# A minibinder against a bacterial redoxin domain-containing protein

The target was a redoxin domain-containing protein from bacteria.

Target sequence: MALAAGTAAPDFALQTKTAEGVERVRLSDHRGKDVVVLLFFPAVNTPVCTQEMCDVSAGVHPIFDAVVYGISVDLPWAQEMWAKANDITTPLLSDHKGNVTRAYEAVWPDFDGVGAVSARASFVIDPQGTIVYSEQTPALGDMPNFTKIQQAVESALALA

Starting binder sequence: DEELDELLDESTVRIRRKAFKEMLKGQSKKDQRKYKKLLGGSGFSAPKKAQKKAFKKFSPEARKAYLKAMRKYKAAREAAQ

Co-folded model of the target and the binder:
């Protein structure tokens, strides 16, 4: 199940595709500055993932004052095409090798016979690099508890 | 340009978001919609290069207002520490 709260968040450097090209995002660059929310999800171009990222991007699930990244095992270009088609503004990070998904213990072993993907798992990481909230939904069709995510963000910001 | 680089490196998402909201108050509704599409919502989480590109599409007046607000909120955070 998802890596437990209280654990040091594994560092990573993942790629994201922007209009400027492929860029690299390193989690530890936020140390001492930001609260970071990681939203792992199974795959682009699926209905629940689309609803989740559209809602986060549009502010239906307001995650104010934190850095928010979506993470999936899709390649950066597939993520970019999907984001453009659906007006998703949340930066998407590519874990195409699955290493970060494994480090966060958020592997969903078999996505309809296709193989391993990321579970729908959410993490709030404080500026010291500690996971202060973790959640994995029981089914891939369930939405994360955005109320608890926002509460964890607010708590982390208050202690910062 | 160099000031924006420094402000982006030193600011938190909270500071950038507050500065953006303050800048929007002085803009027409049309420009507010344009700038929200460029940077609003989760755009404050984007890499620095992408945020700089959005900033370059602001009008000169909006750019000045955004930088002024960023300086203000950065100073306020430092004073509270």
């Amino acid at each position: 199940m998802a890596l437990a709260a209280g654990t040091a968040a594994p560092d990573f450097a993942l790629q994201t595709k922007t209009a400027e090209g492929v860029e690299r995002v390193r989690l530890s660059d936020h140390r001492g500055k930001d609260v970071v929310v990681l939203l792992f999800f199974p795959a682009v171009n699926t209905p629940v993932c689309t609803q989740e990222m559209c809602d986060v991007s549009a502010g239906v699930h307001p995650i104010f004052d934190a850095v928010v990244y979506g993470i999936s095992v899709d390649l950066p270009w597939a993520q970019e095409m999907w984001a453009k088609a659906n007006d998703i503004t949340t930066p998407l990070l590519s874990d195409h090798k699955g290493n970060v998904t494994r480090a966060y213990e958020a592997v969903w072993p078999d996505f309809d016979g296709v193989g391993a993907v990321s579970a729908r798992a959410s993490f709030v990481i404080d500026p010291q690099g500690t996971i202060v909230y973790s959640e994995q939904t029981p089914a891939l069709g369930d939405m994360p508890n955005f109320t608890k995510i926002q509460q964890a963000v607010e708590s982390a910001l208050a202690l910062a | 340009d160099e000031e924006l680089d420094e402000l982006l490196d030193e600011s938190t998402v909270r500071i950038r978001r507050k500065a953006f909201k303050e800048m929007l108050k002085g803009q027409s509704k049309k420009d507010q919609r344009k700038y929200k599409k460029l940077l609003g919502g989760s755009g404050f989480s984007a890499p620095k290069k992408a945020q700089k590109k959005a900033f370059k599409k602001f009008s000169p007046e909006a750019r000045k207002a955004y930088l002024k607000a960023m300086r203000k909120y950065k100073a306020a955070r430092e004073a509270a520490q």

All complexes described here were modeled, and the binding outcomes drawn from them are predictions rather than measurements.

## The second helix and the binder's loops

The first variant, R17Y+P47Q, was strongly disfavored by the calculation relative to the starting design. Binder Arg17, in the second helix, had lain against target Phe64 and formed a salt bridge with Asp65, while binder Pro47, in a loop, had rested on target Thr18 and Glu23. The variant could not be placed reliably. Losing the charge pair or the rigidity of proline could each have contributed.

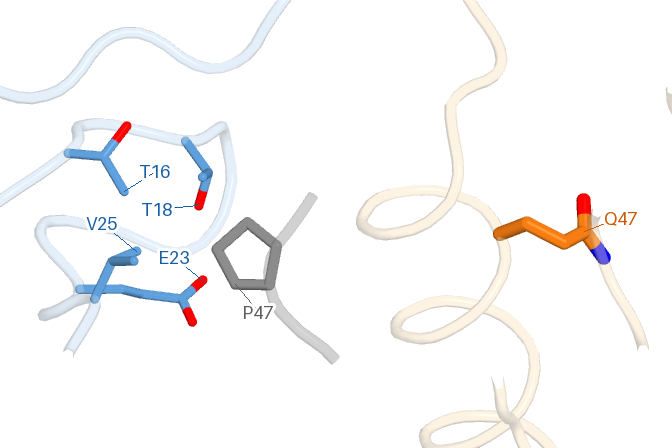
P47Q, with the variant overlaid on the earlier pose, showing the old side chain in gray, the new one in orange, and target Thr16, Thr18, Glu23 and Val25 in blue. The close-ups each come from a single predicted structure, whose polar contacts are dashed; a bond that most other predictions lack is treated as absent in the text.

The calculation strongly favored T12S+Y73F, which became the working design. Binder loop residue 12 lost a methyl group but still lay against target Lys33, and residue 73, in the fifth helix, had no lasting target contact before or after. Elsewhere, binder Ser42 shifted its packing from target Thr90 to Thr89 and gained a hydrogen bond there. The loop may have settled better, but neither mutation could be credited alone.

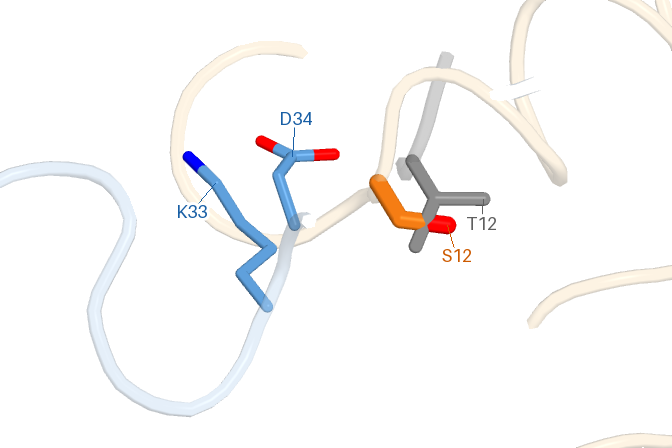
T12S beside target Lys33 and Asp34.

V13L+K53H made little difference to the calculation and was not kept. Like valine, binder Leu13 made a backbone hydrogen bond to target Asp34 and nestled against Asp65, Ala66 and Val67. In the fourth helix, binder His53 replaced the lysine's salt bridge to target Glu20 with a hydrogen bond. Each site apparently accepted a substitute able to do a similar job.

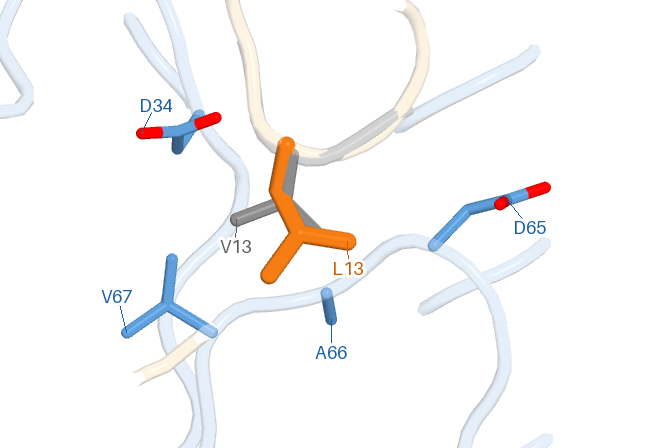
V13L among target Asp34, Asp65, Ala66 and Val67.

S45Y+R77V was heavily disfavored. Binder Ser45 had sat against target Val67 and Pro91 while hydrogen bonding to the backbone of Val68, whereas binder Arg77, in the fifth helix, had only grazed target Ala160. No dependable pose emerged. A tyrosine ring was plausibly too large for a loop position so close to a target strand, although the second mutation clouded that reading.

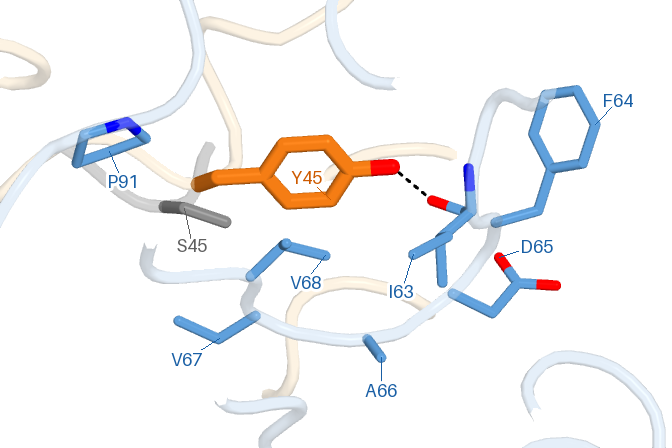
S45Y with target Ile63 through Val68 and Pro91.

On its own, V13Y was strongly disfavored by the calculation. The valine had fitted against target Asp65, Ala66 and Val67, and with tyrosine the model found no convincing placement for the binder. Since leucine had been tolerated, the likely difficulty was the bulk and rigidity of the ring, or its polar hydroxyl.

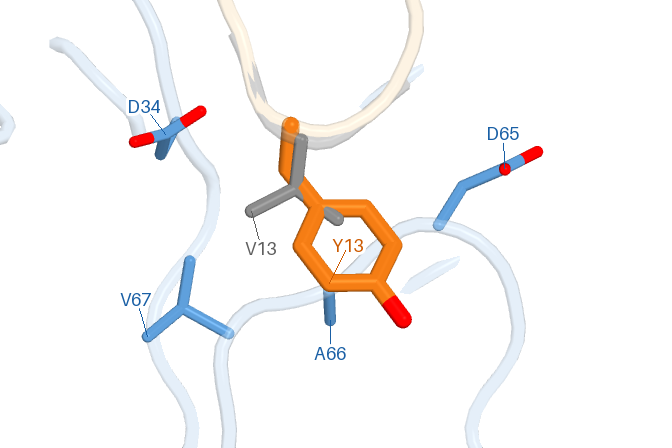
V13Y near target Asp34, Asp65, Ala66 and Val67.

Histidine at the same position, V13H, was also disfavored by a wide margin. Binder His13 kept the backbone hydrogen bond to target Asp34 and the packing on Asp65, Ala66 and Val67, and even added a hydrogen bond to the Ala66 backbone. The contacts therefore did not explain the result. Partly burying a polar ring may have cost more than the new bond returned.

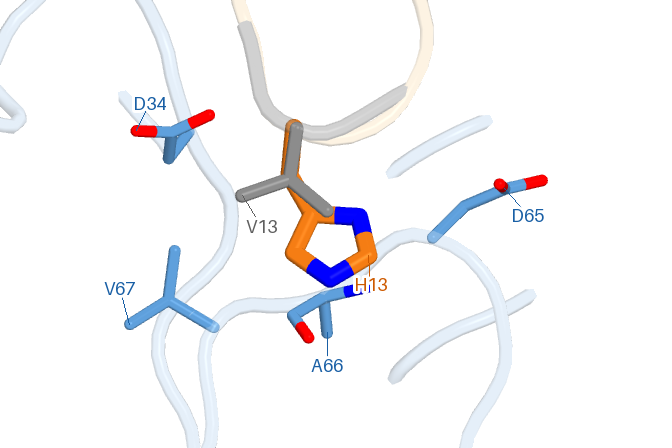
V13H with target Asp34, Asp65, Ala66 and Val67.

The calculation strongly disfavored D9A+S45Y. Binder Asp9, in the first helix, had hydrogen bonded to target Lys33 through its backbone, which alanine could in principle also do. Yet the complex was too uncertain to interpret. This second result with Tyr45 deepened the suspicion that the small serine suited target Val67, Val68 and Pro91, though S45Y was never tested alone.

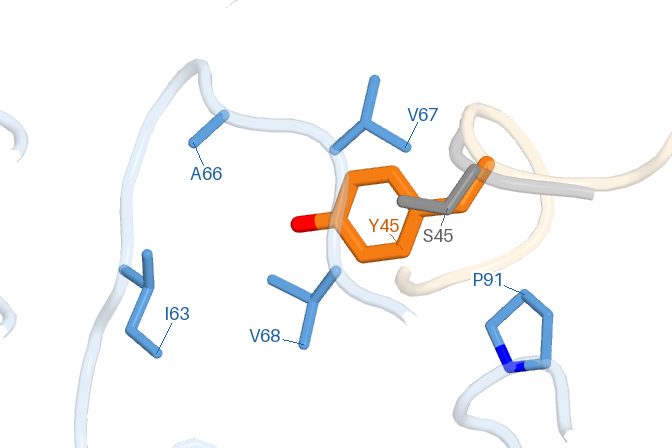
S45Y beside target Ile63, Ala66, Val67, Val68 and Pro91.

R17V was sharply disfavored. Where binder Arg17 had packed against target Phe64 and paired with Asp65, valine only brushed them. This single mutation suggested that the position needed reach and positive charge, as arginine can lie along an aromatic ring while presenting its guanidinium group to a neighboring carboxylate.

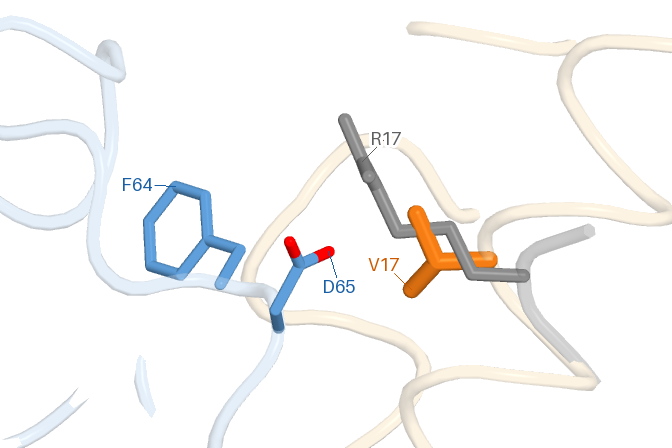
R17V with target Phe64 and Asp65.

## Around target Lys33 and the binder's fourth helix

E10V+S11D was disfavored by the calculation. Binder Glu10 and Ser11, where the first helix runs into a loop, had lightly touched target Lys33, and neither replacement held a steady contact. Binder Val13 traded its packing on target Asp65 and Ala66 for Asp34. Binder Ser42 moved its packing from target Thr89 to Phe64 and gained a hydrogen bond to the Thr89 backbone. These peripheral mutations seemed to have shifted how the binder sat.

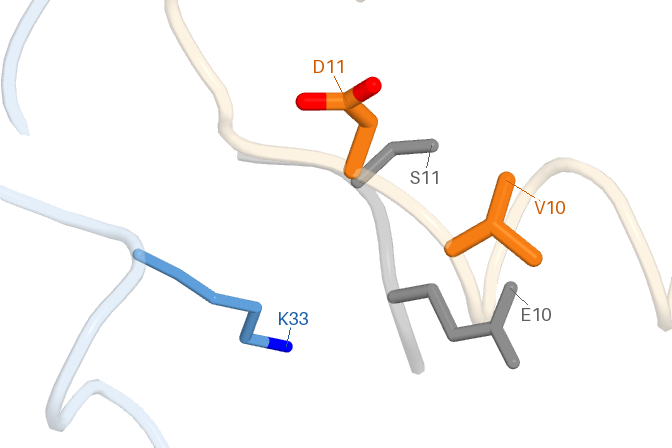
E10V+S11D near target Lys33.

Q51R, in the binder's fourth helix, was strongly disfavored. Gln51 had made no persistent contact with the target, yet arginine left the binding arrangement unresolved. No lost contact accounted for this. One possibility was that another positive charge in a lysine-rich stretch disturbed the binder's own structure.

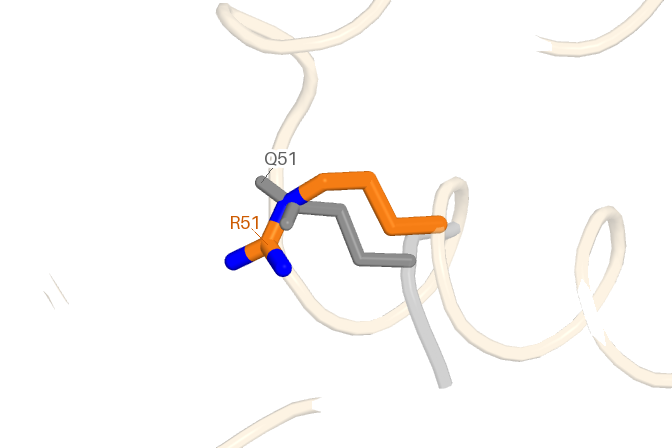
Q51R, with no target residue close enough to be drawn.

The calculation heavily disfavored S12N+K49N. Binder Asn12 stayed against target Lys33 and added a hydrogen bond to its backbone. In the fourth helix, binder Asn49 kept the lysine's packing on target Glu23 and also hydrogen bonded to it, while binder Ser42 shifted from target Thr89 back to Thr90. Removing a positive charge near Glu23 may have outweighed the new bonds, but the contacts gave no clear cause.

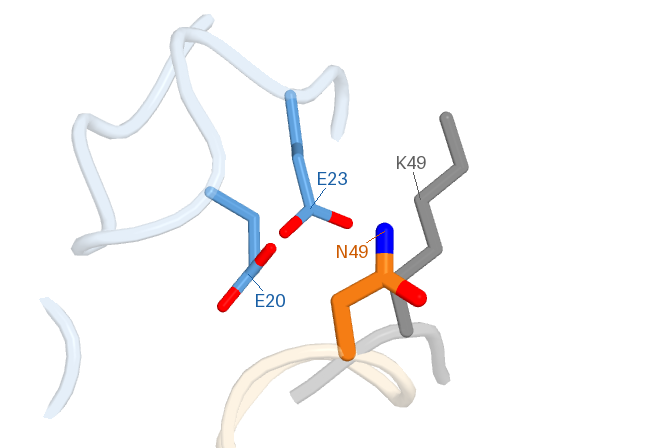
K49N beside target Glu20 and Glu23.

## The binder's glycine-rich loop and second helix

G43K was favored by the calculation and joined T12S+Y73F in the working design. Binder Gly43 had lacked any stable target contact, whereas lysine reached from the loop to lie against target Thr89. Neighboring binder Ser42 gained a hydrogen bond to the backbone of that threonine and moved its packing to target Thr90. The lysine's long aliphatic stem probably supplied surface that glycine could not, and may have helped position the serine.

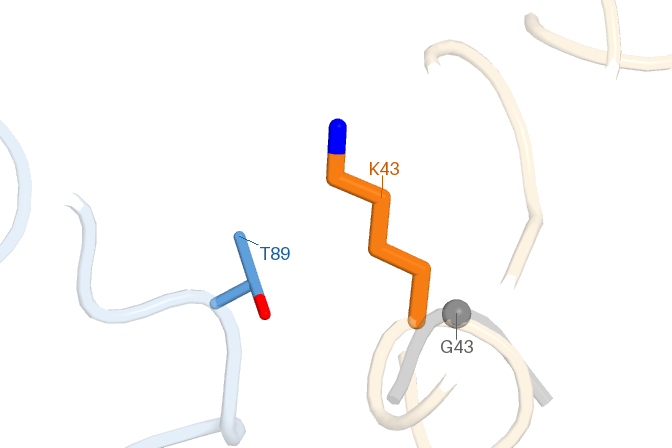
G43K next to target Thr89.

Against this working design, S11R+R17P was strongly disfavored. Binder Ser11 had only skimmed target Lys33, but Arg17 had engaged target Phe64 and Asp65, and the variant yielded no trustworthy pose. Proline was the likelier cause, since it cannot form the salt bridge and lacks the amide hydrogen used in helical hydrogen bonding. The pair did not isolate its effect.

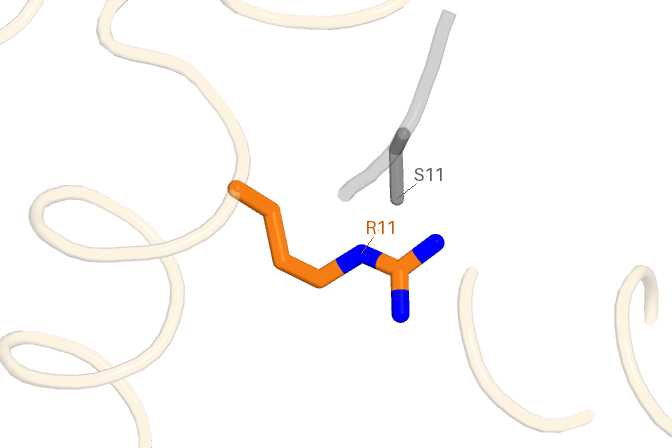
S11R, with the variant overlaid on the earlier pose and no target residue near enough to be drawn.

For G41H+K43Y, the calculation was strongly unfavorable. Binder Gly41 had scarcely reached target Phe64, and histidine spread across Ala58, Gly59 and Phe64. However, binder Tyr43 lost the lysine's contact with target Thr89, and binder Ser42 lost its hydrogen bonds to the backbone of target Thr89 and Thr90. New packing, which also included binder Ser42 on target Thr89 and binder Lys49 on target Glu20, apparently did not make up for those losses.

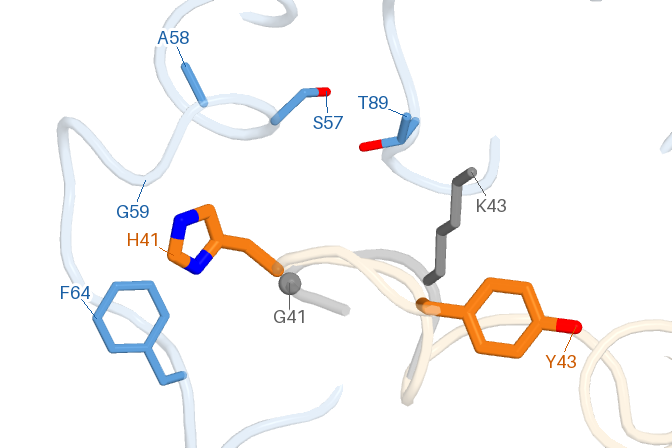
G41H+K43Y with target Ser57, Ala58, Gly59, Phe64 and Thr89.

E10Y+R14Y was disfavored. Binder residue 10 remained at the fringe of target Lys33, and Tyr14, in the second helix, lay against target Asp65 and Leu157 as arginine had. Binder Val13 lost its packing on target Ala66, while binder Lys49 gained contact with target Glu20. Arginine may have better complemented the acidic Asp65, but these small contact changes left the cause open.

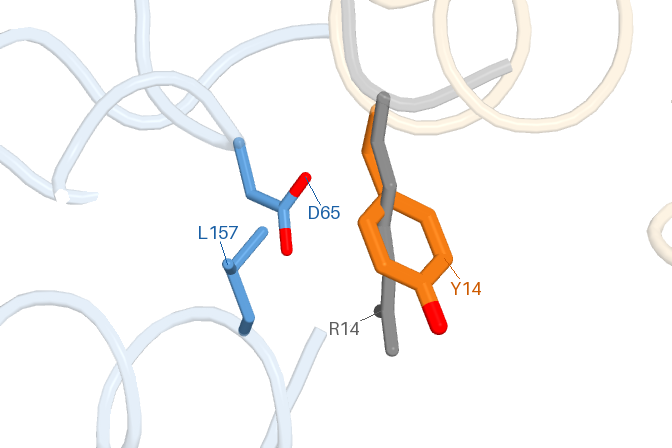
R14Y beside target Asp65 and Leu157.

The calculation disfavored V13I+G41W. Binder Ile13 retained the valine's contacts and added packing on target Asp34. Binder Trp41 settled against target Phe64, which glycine had hardly reached, and binder Ser42 gained packing on target Thr89. The added contacts did not explain the outcome. Replacing Gly41 might have restricted the loop's backbone, or isoleucine might have fitted less comfortably.

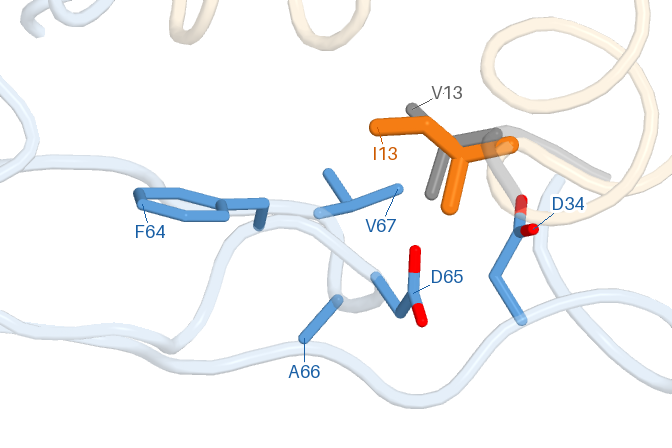
V13I among target Asp34, Phe64, Asp65, Ala66 and Val67.

R17N+G41L was disfavored by a large margin. Binder Asn17 hydrogen bonded to target Asp65 but gave up the salt bridge and the packing on Phe64, and binder Leu41 found no lasting partner. Binder Ser42 lost its packing on target Thr90 and its bonds to the Thr89 and Thr90 backbone, although binder Lys49 gained a backbone hydrogen bond to target Glu23. Both the helix and the loop lost contacts, so either mutation could have been responsible.

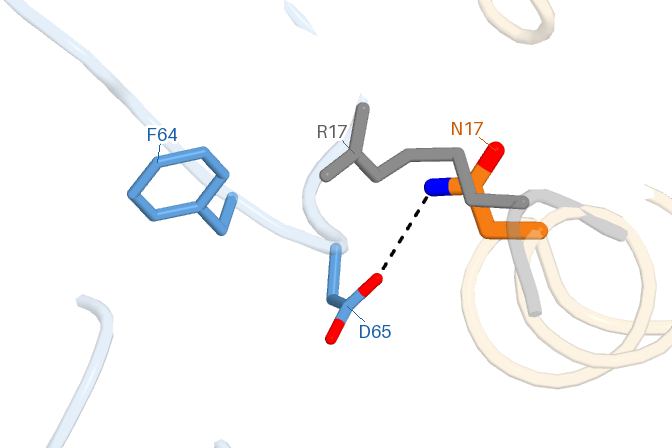
R17N with target Phe64 and Asp65.

V13S was strongly disfavored by the calculation. With a small, polar serine replacing the valine that had rested on target Asp65, Ala66 and Val67, the binder's position became uncertain. Together with the tyrosine and histidine results, this suggested that the site called for a nonpolar side chain of moderate size.

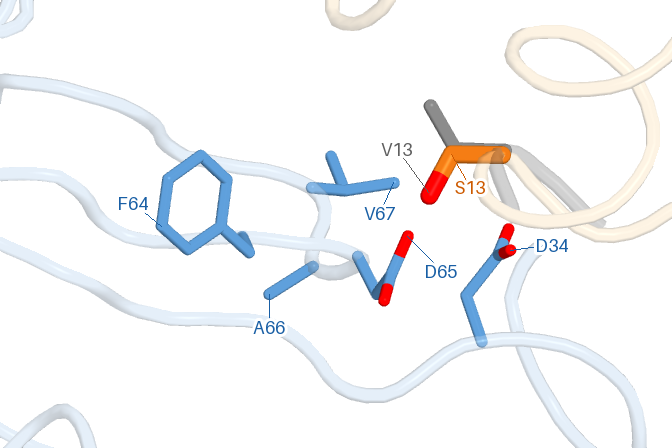
V13S near target Asp34, Phe64, Asp65, Ala66 and Val67.

## The interface as a whole

The best design carried T12S+G43K+Y73F. It was strongly favored over the starting design, and its interface was predicted with confidence.

Final binder sequence: DEELDELLDESSVRIRRKAFKEMLKGQSKKDQRKYKKLLGGSKFSAPKKAQKKAFKKFSPEARKAYLKAMRKFKAAREAAQ

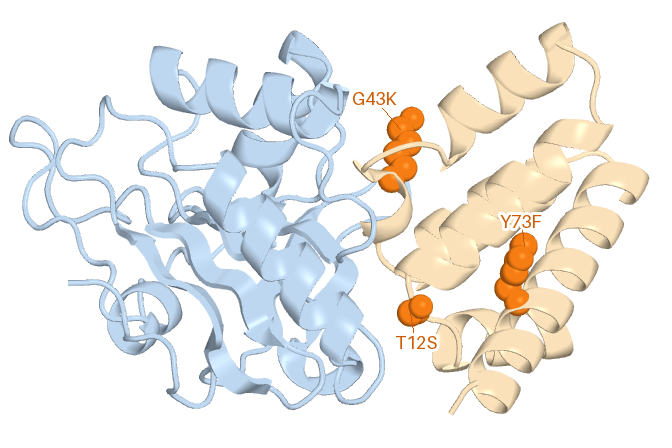
The whole final complex, with the target in pale blue, the binder in pale orange, and the side chains changed by T12S+G43K+Y73F as orange spheres.

The predictions favor a binder that engages the target's Phe64 to Val68 stretch from both a helix and a loop. The clearest preferences are a medium aliphatic side chain at binder position 13, valine or probably leucine, and arginine at 17 to span target Phe64 and Asp65. Paired mutations give weaker support for binder Arg14 against target Asp65 and Leu157, and for a small binder Ser45 that can reach the backbone of target Val68.

At target Thr89 and Thr90, the predictions favor binder Lys43 for packing beside a hydrogen-bonding Ser42. Glycine remains the safest choice at binder position 41, though it was never changed alone. At the edges, the favored design holds target Lys33 with binder Ser12 and the Asp9 backbone, sets binder Pro47 on target Thr18 and Glu23, and meets target Glu23 and Glu20 with binder Lys49 and Lys53, respectively. Histidine appears acceptable at 53.

The predictions argue against aromatic or polar residues at binder position 13, against giving up the length and charge of Arg17, and probably against bulk at 41 and 45. Extra hydrogen bonds or packing did not by themselves improve predicted binding, and even a position without steady target contact, such as binder Gln51, could not be assumed free to change.